Researcher: The target is a DUF3303 domain-containing protein from Hyphomicrobiales: MRMMLKARFPMEPANRAIEAGRFGRIIEATIERLEPEATYFFTERGCRAALFIFDLTDQADIPIFAEPLFSELDAELEVQPVMNAEDLTKGLDAAFTS

The starting antibody Fv is: VH: QVQLQESGPGLVKPSETLSLTCTVSGGSSMSSSNSYGWIRQPPGKGLEWIGSIRLSGYTLYNPSLKSRVTISVDTSKNQFSLKMNSMTAADTAVYYCARSDLRDLSEDPTIPASYFEYWGQGTLVTVSS VL: QSALTQPPSVSGAPGQRVAISCTGSSAIREYGVAVHWYQQLPRTAPKLLIYGDDKRPSGVPDRFSGSQSGTSASLVITGLQPEDEADYFCQSRDLIGNELVFGTGTKVTVL

Modelled complex:
């Protein structure tokens, strides 16, 4: 199932992780875990943020990728299903063909 | 005890396609907990990562090679393969297959598993007419 | 640019300390992307020596150690022995291209 993970990194924990040389490897480990089809970096409400679009096959994996971000970076996470244009078309066709 | 073994032709003609296979044996079979990669080394030169694949089908390629490389996996045979089109003399190298193990995040969530713990012996591929 | 630069060679007498640097050109390394190290003996496959900057796999002697600071990582060999004569490669991930990159390699010579 196609999912979005959006992470906002509060300024102080992120700065401490960068100073300690840990921020990049935590992001790297997240990318490795998620196998994302797309990754974006941006700013949100004055803080660093990242967005990952990925495939989730087992909901039990959510704590596995989320807990390191919570515990190491105090990250604020949003995890939710998303659709690309093909997904949306498929769903609309099924909804109107019953 | 995991073993990786490359197989395929040692000689390829210019402009033809290289096809190599890596057989994974010993210990556990191929697993969704692992990543499988191809690395090459021209004689007397450094290492170059070609690409990696997971059983999910998630595949990463070296951007400089991506247009002519395909990596695939066949779990029923415990094998993964490399195809490289349009071979030239510059592609003469020892080709290695290798395996990375994904880590349990409960041990240390800050260490990515983007390193190769197990390597095949390598196979020399020469591109010559 | 996804280059990892190492000195082409270093040398030392038995028992001495040698250090090998691994330097990236990208500012993204200021965030601390992990660095791994491999030893390659003549005519053999590379062998994992250090992972995650400073971790040793089982069977690697503690005279091998790694560290990272800023854009640079370092492999240190203390108590240098003749069998340490080999090529050494660093490796990391380039997040921009989402690719694995090996360093240029360093030949260690034991005098």
């Amino acid at each position: 199932m196609r999912m979005m993970l959006k992470a906002r990194f509060p300024m102080e924990p992120a700065n401490r992780a960068i100073e300690a040389g840990r921020f990049g490897r935590i992001i790297e480990a997240t990318i490795e875990r998620l196998e994302p089809e797309a990754t974006y970096f941006f700013t949100e409400r004055g803080c660093r943020a990242a967005l990952f679009i990925f495939d989730l096959t087992d909901q039990a994996d959510i704590p596995i990728f989320a807990e390191p971000l919570f515990s190491e970076l105090d990250a604020e996470l949003e995890v939710q299903p998303v659709m690309n244009a093909e997904d949306l078309t498929k769903g609309l066709d099924a909804a109107f063909t019953s | 005890q995991v073993q990786l073994q490359e197989s395929g032709p040692g000689l390829v003609k210019p402009s033809e396609t290289l096809s190599l296979t890596c057989t994974v044996s010993g210990g556990s079979s191929m697993s969704s907990s692992n990543s499988y990669g191809w690395i090459r080394q021209p004689p007397g030169k450094g290492l170059e990562w070609i690409g990696s694949i997971r059983l999910s089908g998630y595949t990463l390629y070296n951007p400089s090679l991506k247009s002519r490389v395909t990596i695939s996996v066949d779990t029923s045979k415990n094998q993964f393969s490399l195809k490289m089109n349009s071979m030239t003399a510059a592609d003469t190298a020892v080709y290695y297959c290798a395996r990375s193990d994904l880590r349990d995040l409960s041990e240390d969530p800050t260490i990515p598993a983007s390193y190769f713990e197990y390597w095949g012996q390598g196979t020399l591929v020469t591109v010559s007419s | 640019q996804s280059a990892l630069t190492q000195p082409p060679s270093v040398s030392g007498a038995p028992g001495q300390r040698v250090a090998i640097s691994c330097t990236g050109s990208s500012a993204i390394r200021e965030y601390g992307v992990a660095v791994h190290w491999y030893q390659q003996l003549p005519r053999t496959a590379p062998k994992l020596l250090i992972y995650g900057d400073d971790k040793r796999p089982s069977g690697v002697p503690d005279r091998f150690s790694g560290s990272q600071s800023g854009t640079s990582a370092s492999l240190v060999i203390t108590g240098l022995q003749p069998e340490d004569e080999a090529d050494y490669f660093c490796q990391s991930r380039d997040l921009i291209g989402n690719e694995l990159v090996f360093g240029t390699g360093t030949k260690v010579t034991v005098l």

Where do they meet?

Modeller: Mainly along the target's helical stretch from I18 to E32, plus loop residue E35 and helical residues P68 and E72. H: and L: mark the antibody's heavy and light chains, each numbered sequentially, and unprefixed residues are the target's. Every structure and outcome here is a computed prediction, not a measurement. Each candidate is compared with the template, the best design so far.

Researcher: Take L:Y31D with L:G32K, in CDR-L1. The tyrosine packs against I18 and F23 and hydrogen-bonds backbone to backbone with G24, as the glycine does with R25.

Modeller: The modelled interface deteriorates sharply, and no reliable pose emerges. Losing the ring or crowding the backbone contact could each be responsible.

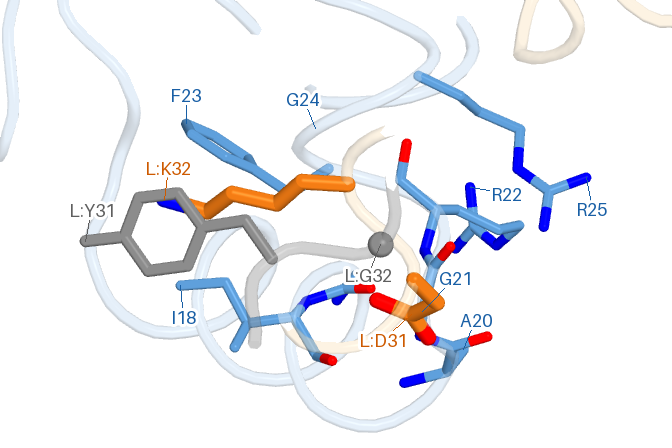
L:Y31D and L:G32K overlaid on the template's pose near I18, F23, G24 and R25, with old side chains gray, new ones orange and target residues blue. The close-ups each come from a single predicted structure, whose polar contacts are dashed; only those that persist from model to model count as bonds in the text.

Researcher: What about H:R54G with H:T110S? The arginine, in CDR-H2, forms a salt bridge with E35, touches E32 and hydrogen-bonds to its backbone. The threonine, in CDR-H3, rests on I26 and E72.

Modeller: This brings a large deterioration, with no dependable binding geometry. Removing the charge that pairs with E35 is a plausible cause, but the threonine's lost methyl group may matter too.

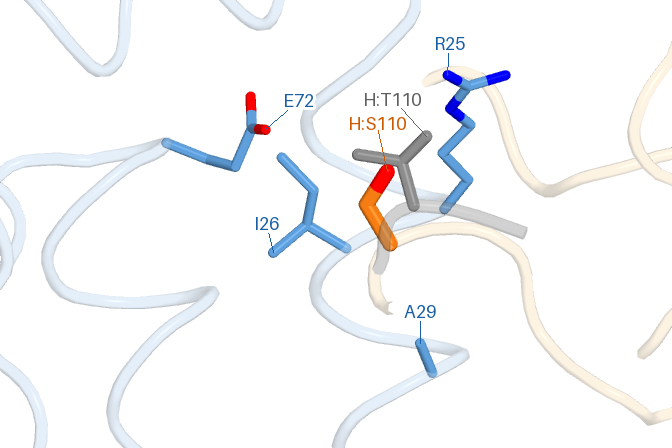
H:T110S beside R25, I26, A29 and E72.

Researcher: And L:Y31R alone, replacing the ring on I18 and F23?

Modeller: The modelled interface deteriorates severely, and the antibody's placement becomes uncertain. A flexible, charged side chain probably suits that hydrophobic patch poorly.

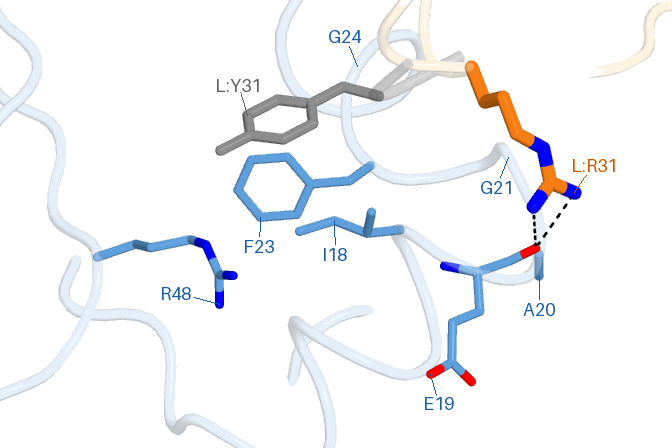
L:Y31R near I18, F23, G24 and R48.

Researcher: How about H:Y58F with L:G32F? The CDR-H2 tyrosine lies against E35, and the glycine makes the backbone bond to R25.

Modeller: The deterioration is large, leaving no trustworthy pose. Dropping a hydroxyl seems milder than putting a ring where the backbones meet, so I suspect L:G32F, though the pair cannot settle that.

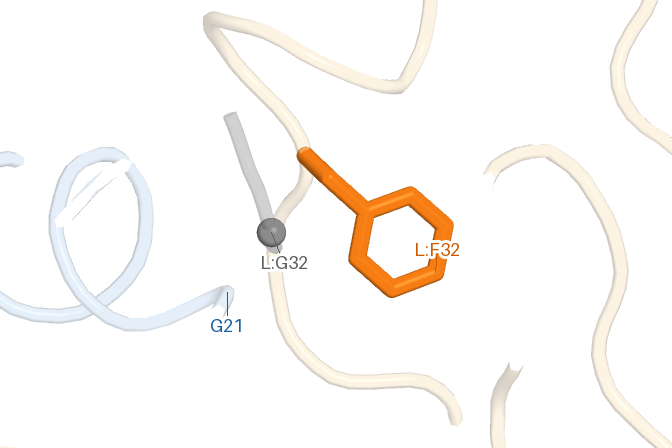
L:G32F next to G21.

Researcher: What does H:L105N do? That CDR-H3 leucine packs against I64 and P68.

Modeller: The modelled interface improves, and this becomes the template. The asparagine has no lasting contact with the target, so contacts don't explain the gain. A polar residue may simply suit the loop better.

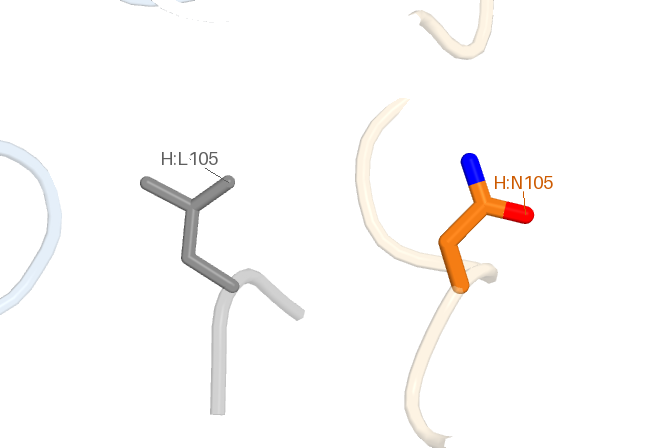
H:L105N with the old binder overlaid on the new pose, and no target residue near enough to draw.

Researcher: Consider H:R54K, at the arginine that reaches E35 and the backbone of E32.

Modeller: Here the modelled interface deteriorates. Lysine keeps the salt bridge, packing and hydrogen bond, although H:L102 loses touch with E32. Arginine's broad guanidinium group may hold this region in a way that charge alone cannot.

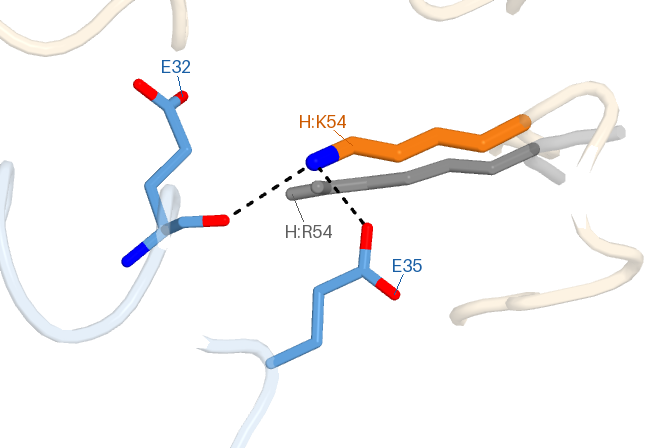
H:R54K with E32 and E35.

Researcher: What happens with H:Y58N, where the ring leans on E35?

Modeller: The modelled interface is essentially unchanged, so the template keeps its tyrosine. Asparagine still touches E35 and adds a hydrogen bond, perhaps offsetting its smaller surface.

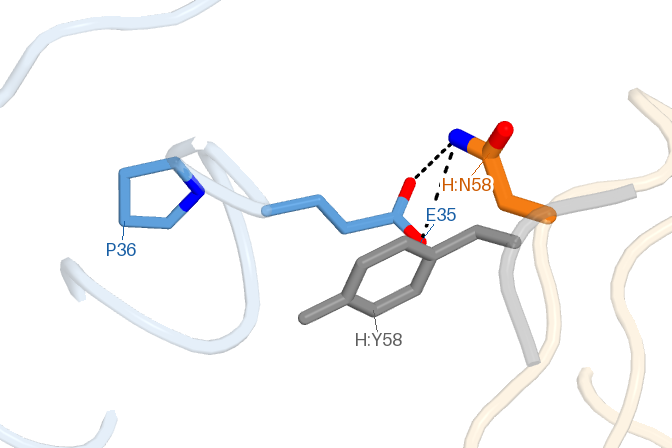
H:Y58N beside E35 and P36.

Researcher: Now L:V33M in CDR-L1 with L:R93Y in CDR-L3. Both old residues contact E28, and in this template the arginine also forms a salt bridge with E32.

Modeller: Together they improve the modelled interface, and both are carried forward. The methionine lies on G24, and the tyrosine stays against E28 without the salt bridge. L:Y31 gains a hydrogen bond to R48, L:L95 moves from E28 to F41, and L:A34 loses its backbone bond to E28. The light chain may fit better overall, but neither change can take the credit alone.

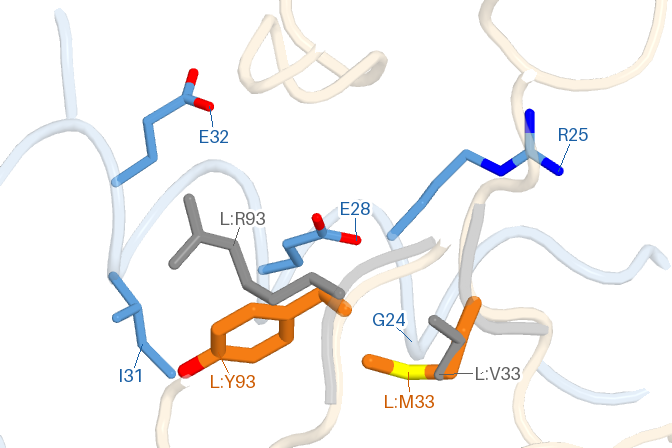
L:V33M and L:R93Y among G24, R25, E28, I31 and E32.

Researcher: What of L:Y31H with L:G32D? Besides its packing, the tyrosine now bonds to R48 and the backbones of F23 and G24. The glycine still pairs with R25.

Modeller: The modelled interface deteriorates heavily, with no credible pose. Histidine may be too small and polar for the patch, or aspartate may disturb the backbone pairing.

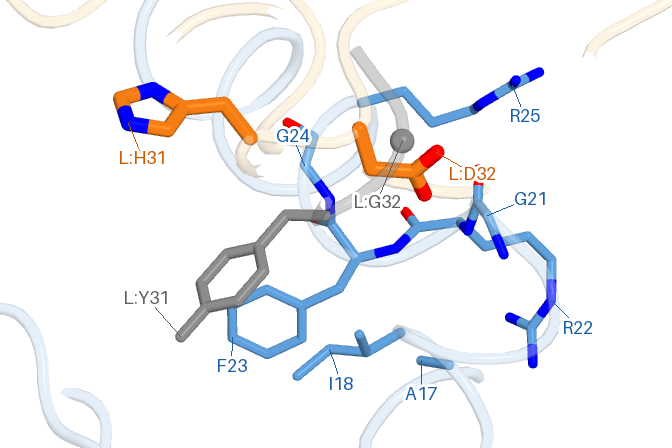
L:Y31H and L:G32D overlaid on the template's pose near I18, F23, G24 and R25.

Researcher: Suppose we combine H:Y58L, at the E35 contact, with H:T110Y, at the contact with I26 and E72.

Modeller: A large deterioration follows. The leucine still touches E35, while the new tyrosine keeps the threonine's partners, reaches P68 and hydrogen-bonds to S71 and E72. However, H:P109 comes off P68. The bulky ring might displace its neighbor, but the leucine could also contribute, and the added contacts evidently do not compensate.

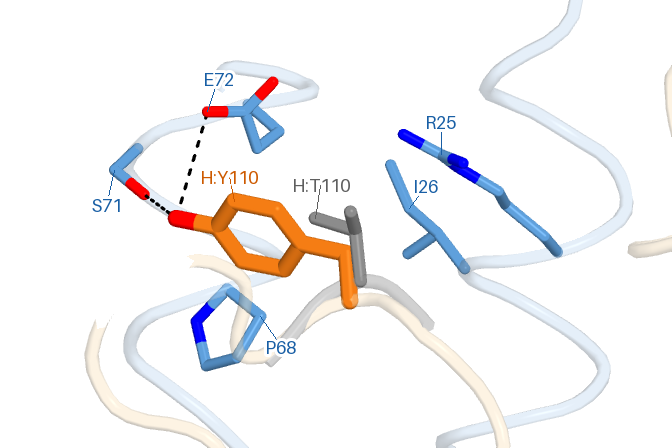
H:T110Y with R25, I26, P68, S71 and E72.

Researcher: And H:P112Y with L:D53W? The CDR-H3 proline sits against R25, E28 and A29, and the CDR-L2 aspartate forms a salt bridge with R25.

Modeller: The modelled interface deteriorates greatly and the pose shifts. The tyrosine keeps R25 and E28 but not A29, and the tryptophan only grazes G21. New contacts form with E28, E32 and P36, yet H:P109 and H:T110 leave P68, I26 and E72. Added bulk and the lost salt bridge are both plausible causes.

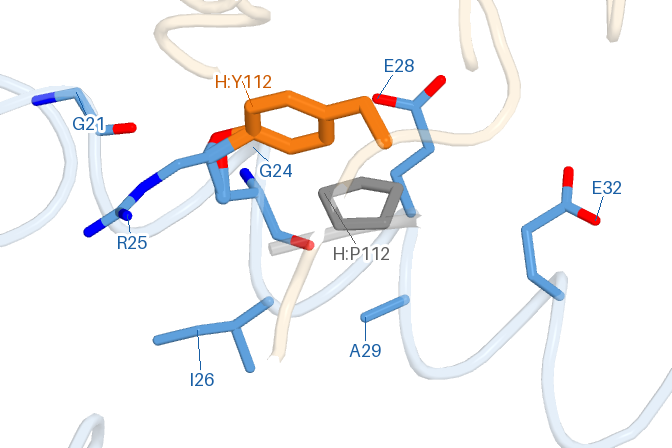
H:P112Y near R25, I26, E28, A29 and E32.

Researcher: How does L:Y31S fare, at the tyrosine that meets I18, F23, G24 and R48?

Modeller: It makes the modelled interface deteriorate. Only the backbone bond to G24 survives. Serine is presumably too short to cover the hydrophobic patch or reach R48.

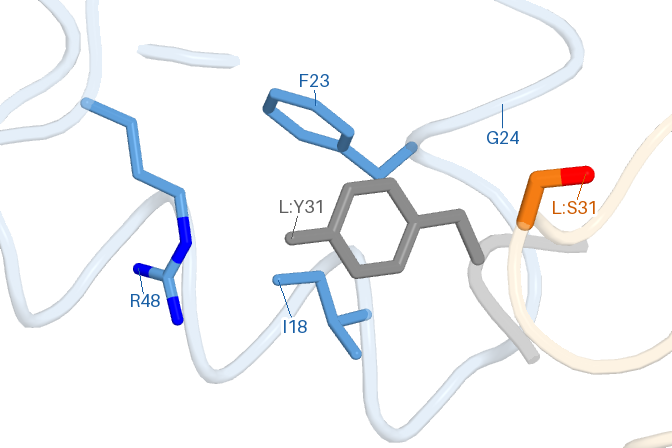
L:Y31S with I18, F23, G24 and R48.

Researcher: What about L:A34Y? That CDR-L1 alanine just brushes R25 and E28.

Modeller: The modelled interface deteriorates. The ring packs against R25, and H:P112, H:S114 and L:G32 gain contacts. Meanwhile H:R54, H:L102 and H:P109 lose their packing on E35, E32 and P68, respectively. The extra bulk may unsettle the heavy chain's fit.

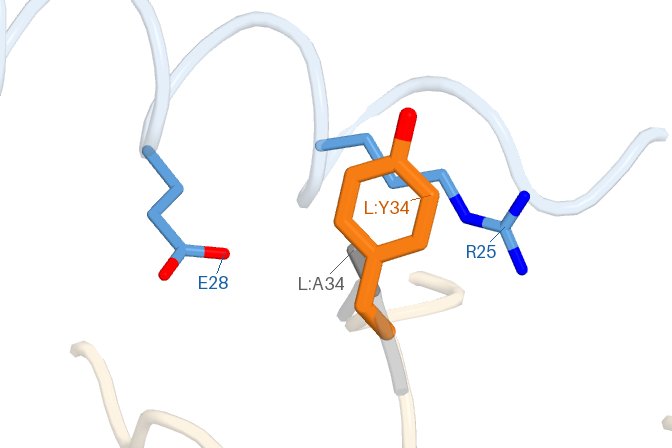
L:A34Y beside R25 and E28.

Researcher: Take H:Y58N again, at E35, together with L:I28F. That CDR-L1 isoleucine has no consistent target contact.

Modeller: With this pair the modelled interface improves, and both changes join the template. The phenylalanine packs against G24 and I27, and the asparagine hydrogen-bonds to E35 while H:S56 stops doing so. L:G32 adds a backbone bond to G24, and L:M33 reaches E28. Since H:Y58N alone was neutral on an earlier template, the phenylalanine is the likelier source of the gain, probably by covering nonpolar helix surface.

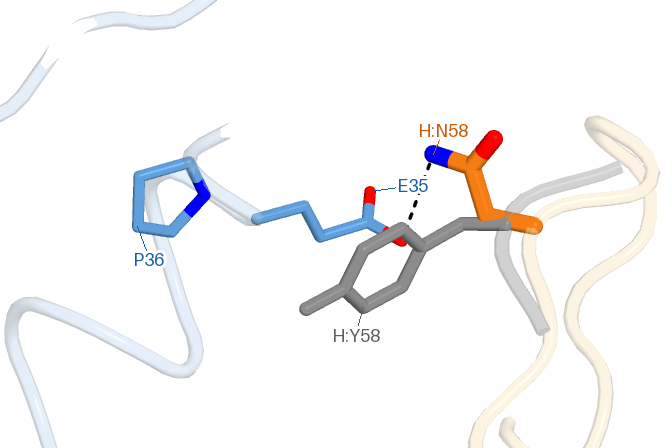
H:Y58N next to E35 and P36.

Researcher: What comes of H:I111E with L:Y93R? The CDR-H3 isoleucine hardly touches R25, and the tyrosine rests on E28.

Modeller: The modelled interface holds roughly level, and the template stays. The glutamate forms a salt bridge with R25, and the restored arginine does so with E28 and E32. L:A34 regains its bond to E28 and L:L95 trades F41 for I31, while L:M33 leaves G24 and L:Y31 loses its backbone bond to F23. Those losses, and the cost of stripping water from charges, may cancel the gains.

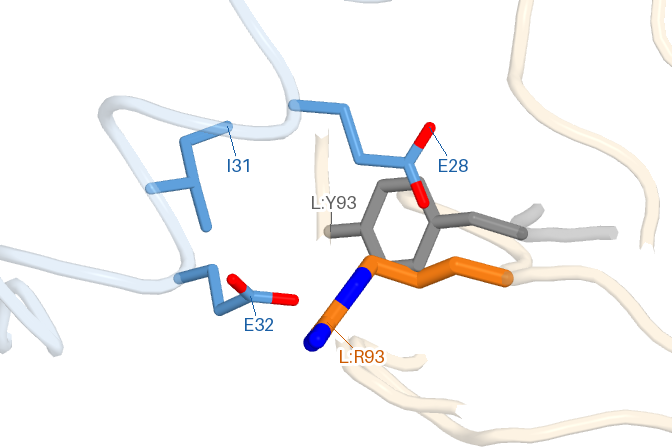
L:Y93R with E28, I31 and E32.

Researcher: And H:I111P, at that same glancing contact with R25?

Modeller: The modelled interface deteriorates drastically, with no settled pose. So light a contact hardly explains this. Proline restricts the backbone and removes its amide hydrogen, which could distort CDR-H3.

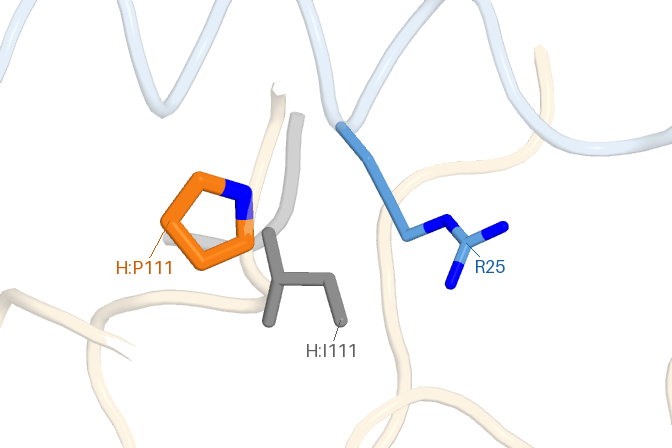
H:I111P near R25.

Researcher: What about H:P112D, replacing the proline on R25, E28 and A29?

Modeller: The deterioration is large, and no convincing pose remains. Aspartate gives up the proline's rigidity and nonpolar surface, and probably puts a negative charge too close to E28 and E32.

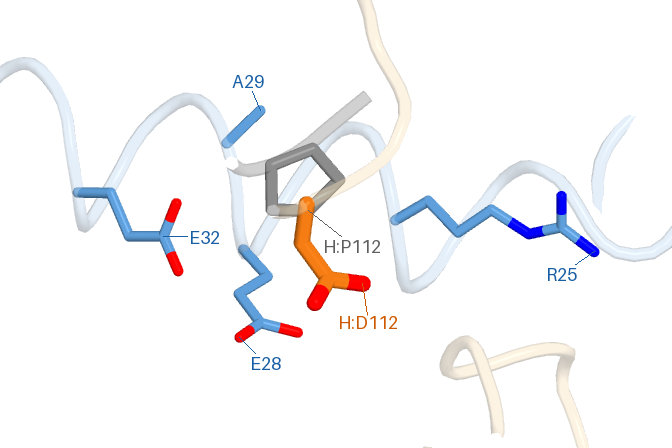
H:P112D among R25, E28, A29 and E32.

Researcher: Which design comes out best overall?

Modeller: The one carrying H:L105N, H:Y58N, L:I28F, L:V33M and L:R93Y. Its modelled interface is greatly improved over the start and is predicted with confidence. Its sequence is: VH: QVQLQESGPGLVKPSETLSLTCTVSGGSSMSSSNSYGWIRQPPGKGLEWIGSIRLSGNTLYNPSLKSRVTISVDTSKNQFSLKMNSMTAADTAVYYCARSDLRDNSEDPTIPASYFEYWGQGTLVTVSS VL: QSALTQPPSVSGAPGQRVAISCTGSSAFREYGMAVHWYQQLPRTAPKLLIYGDDKRPSGVPDRFSGSQSGTSASLVITGLQPEDEADYFCQSYDLIGNELVFGTGTKVTVL

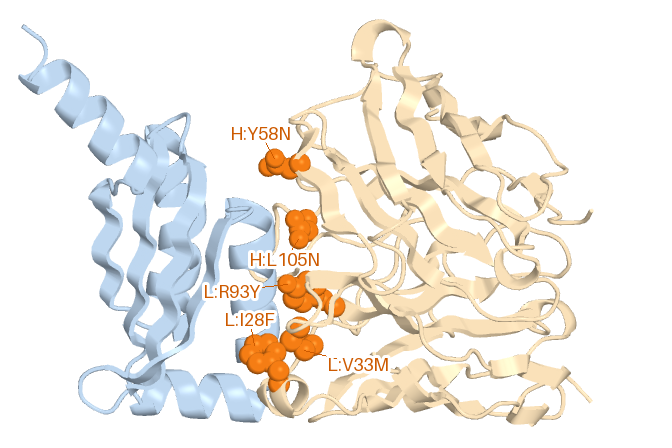
The whole final complex, with the target pale blue, the binder pale orange and side chains that differ from the start as orange spheres.

Researcher: So what does this target want from a binder?

Modeller: The predictions favor a CDR-L1 lying close along the target backbone from F23 to R25. They prefer tyrosine at L:31, covering I18 and F23 and reaching R48, with a small residue at L:34. Glycine looks safest at L:32, although it was never changed alone. Phenylalanine at L:28 appears to suit G24 and I27, and L:M33 and L:Y93 are favored as a pair around G24 and E28.

At the acidic end, the predictions prefer arginine at H:54 for E35 and E32, while H:58 accepts tyrosine or asparagine. CDR-H3 fares best with proline at H:112 against the helix, and with asparagine rather than leucine at H:105. The best design also keeps H:P109 on P68, H:T110 on I26 and E72, and the salt bridge between L:D53 and R25, though no single change tests these.

The predictions argue against charged or small residues at L:31, proline at H:111, aspartate at H:112, and large rings where small residues already fit. Extra salt bridges and hydrogen bonds bring no predicted benefit on their own when existing packing is lost.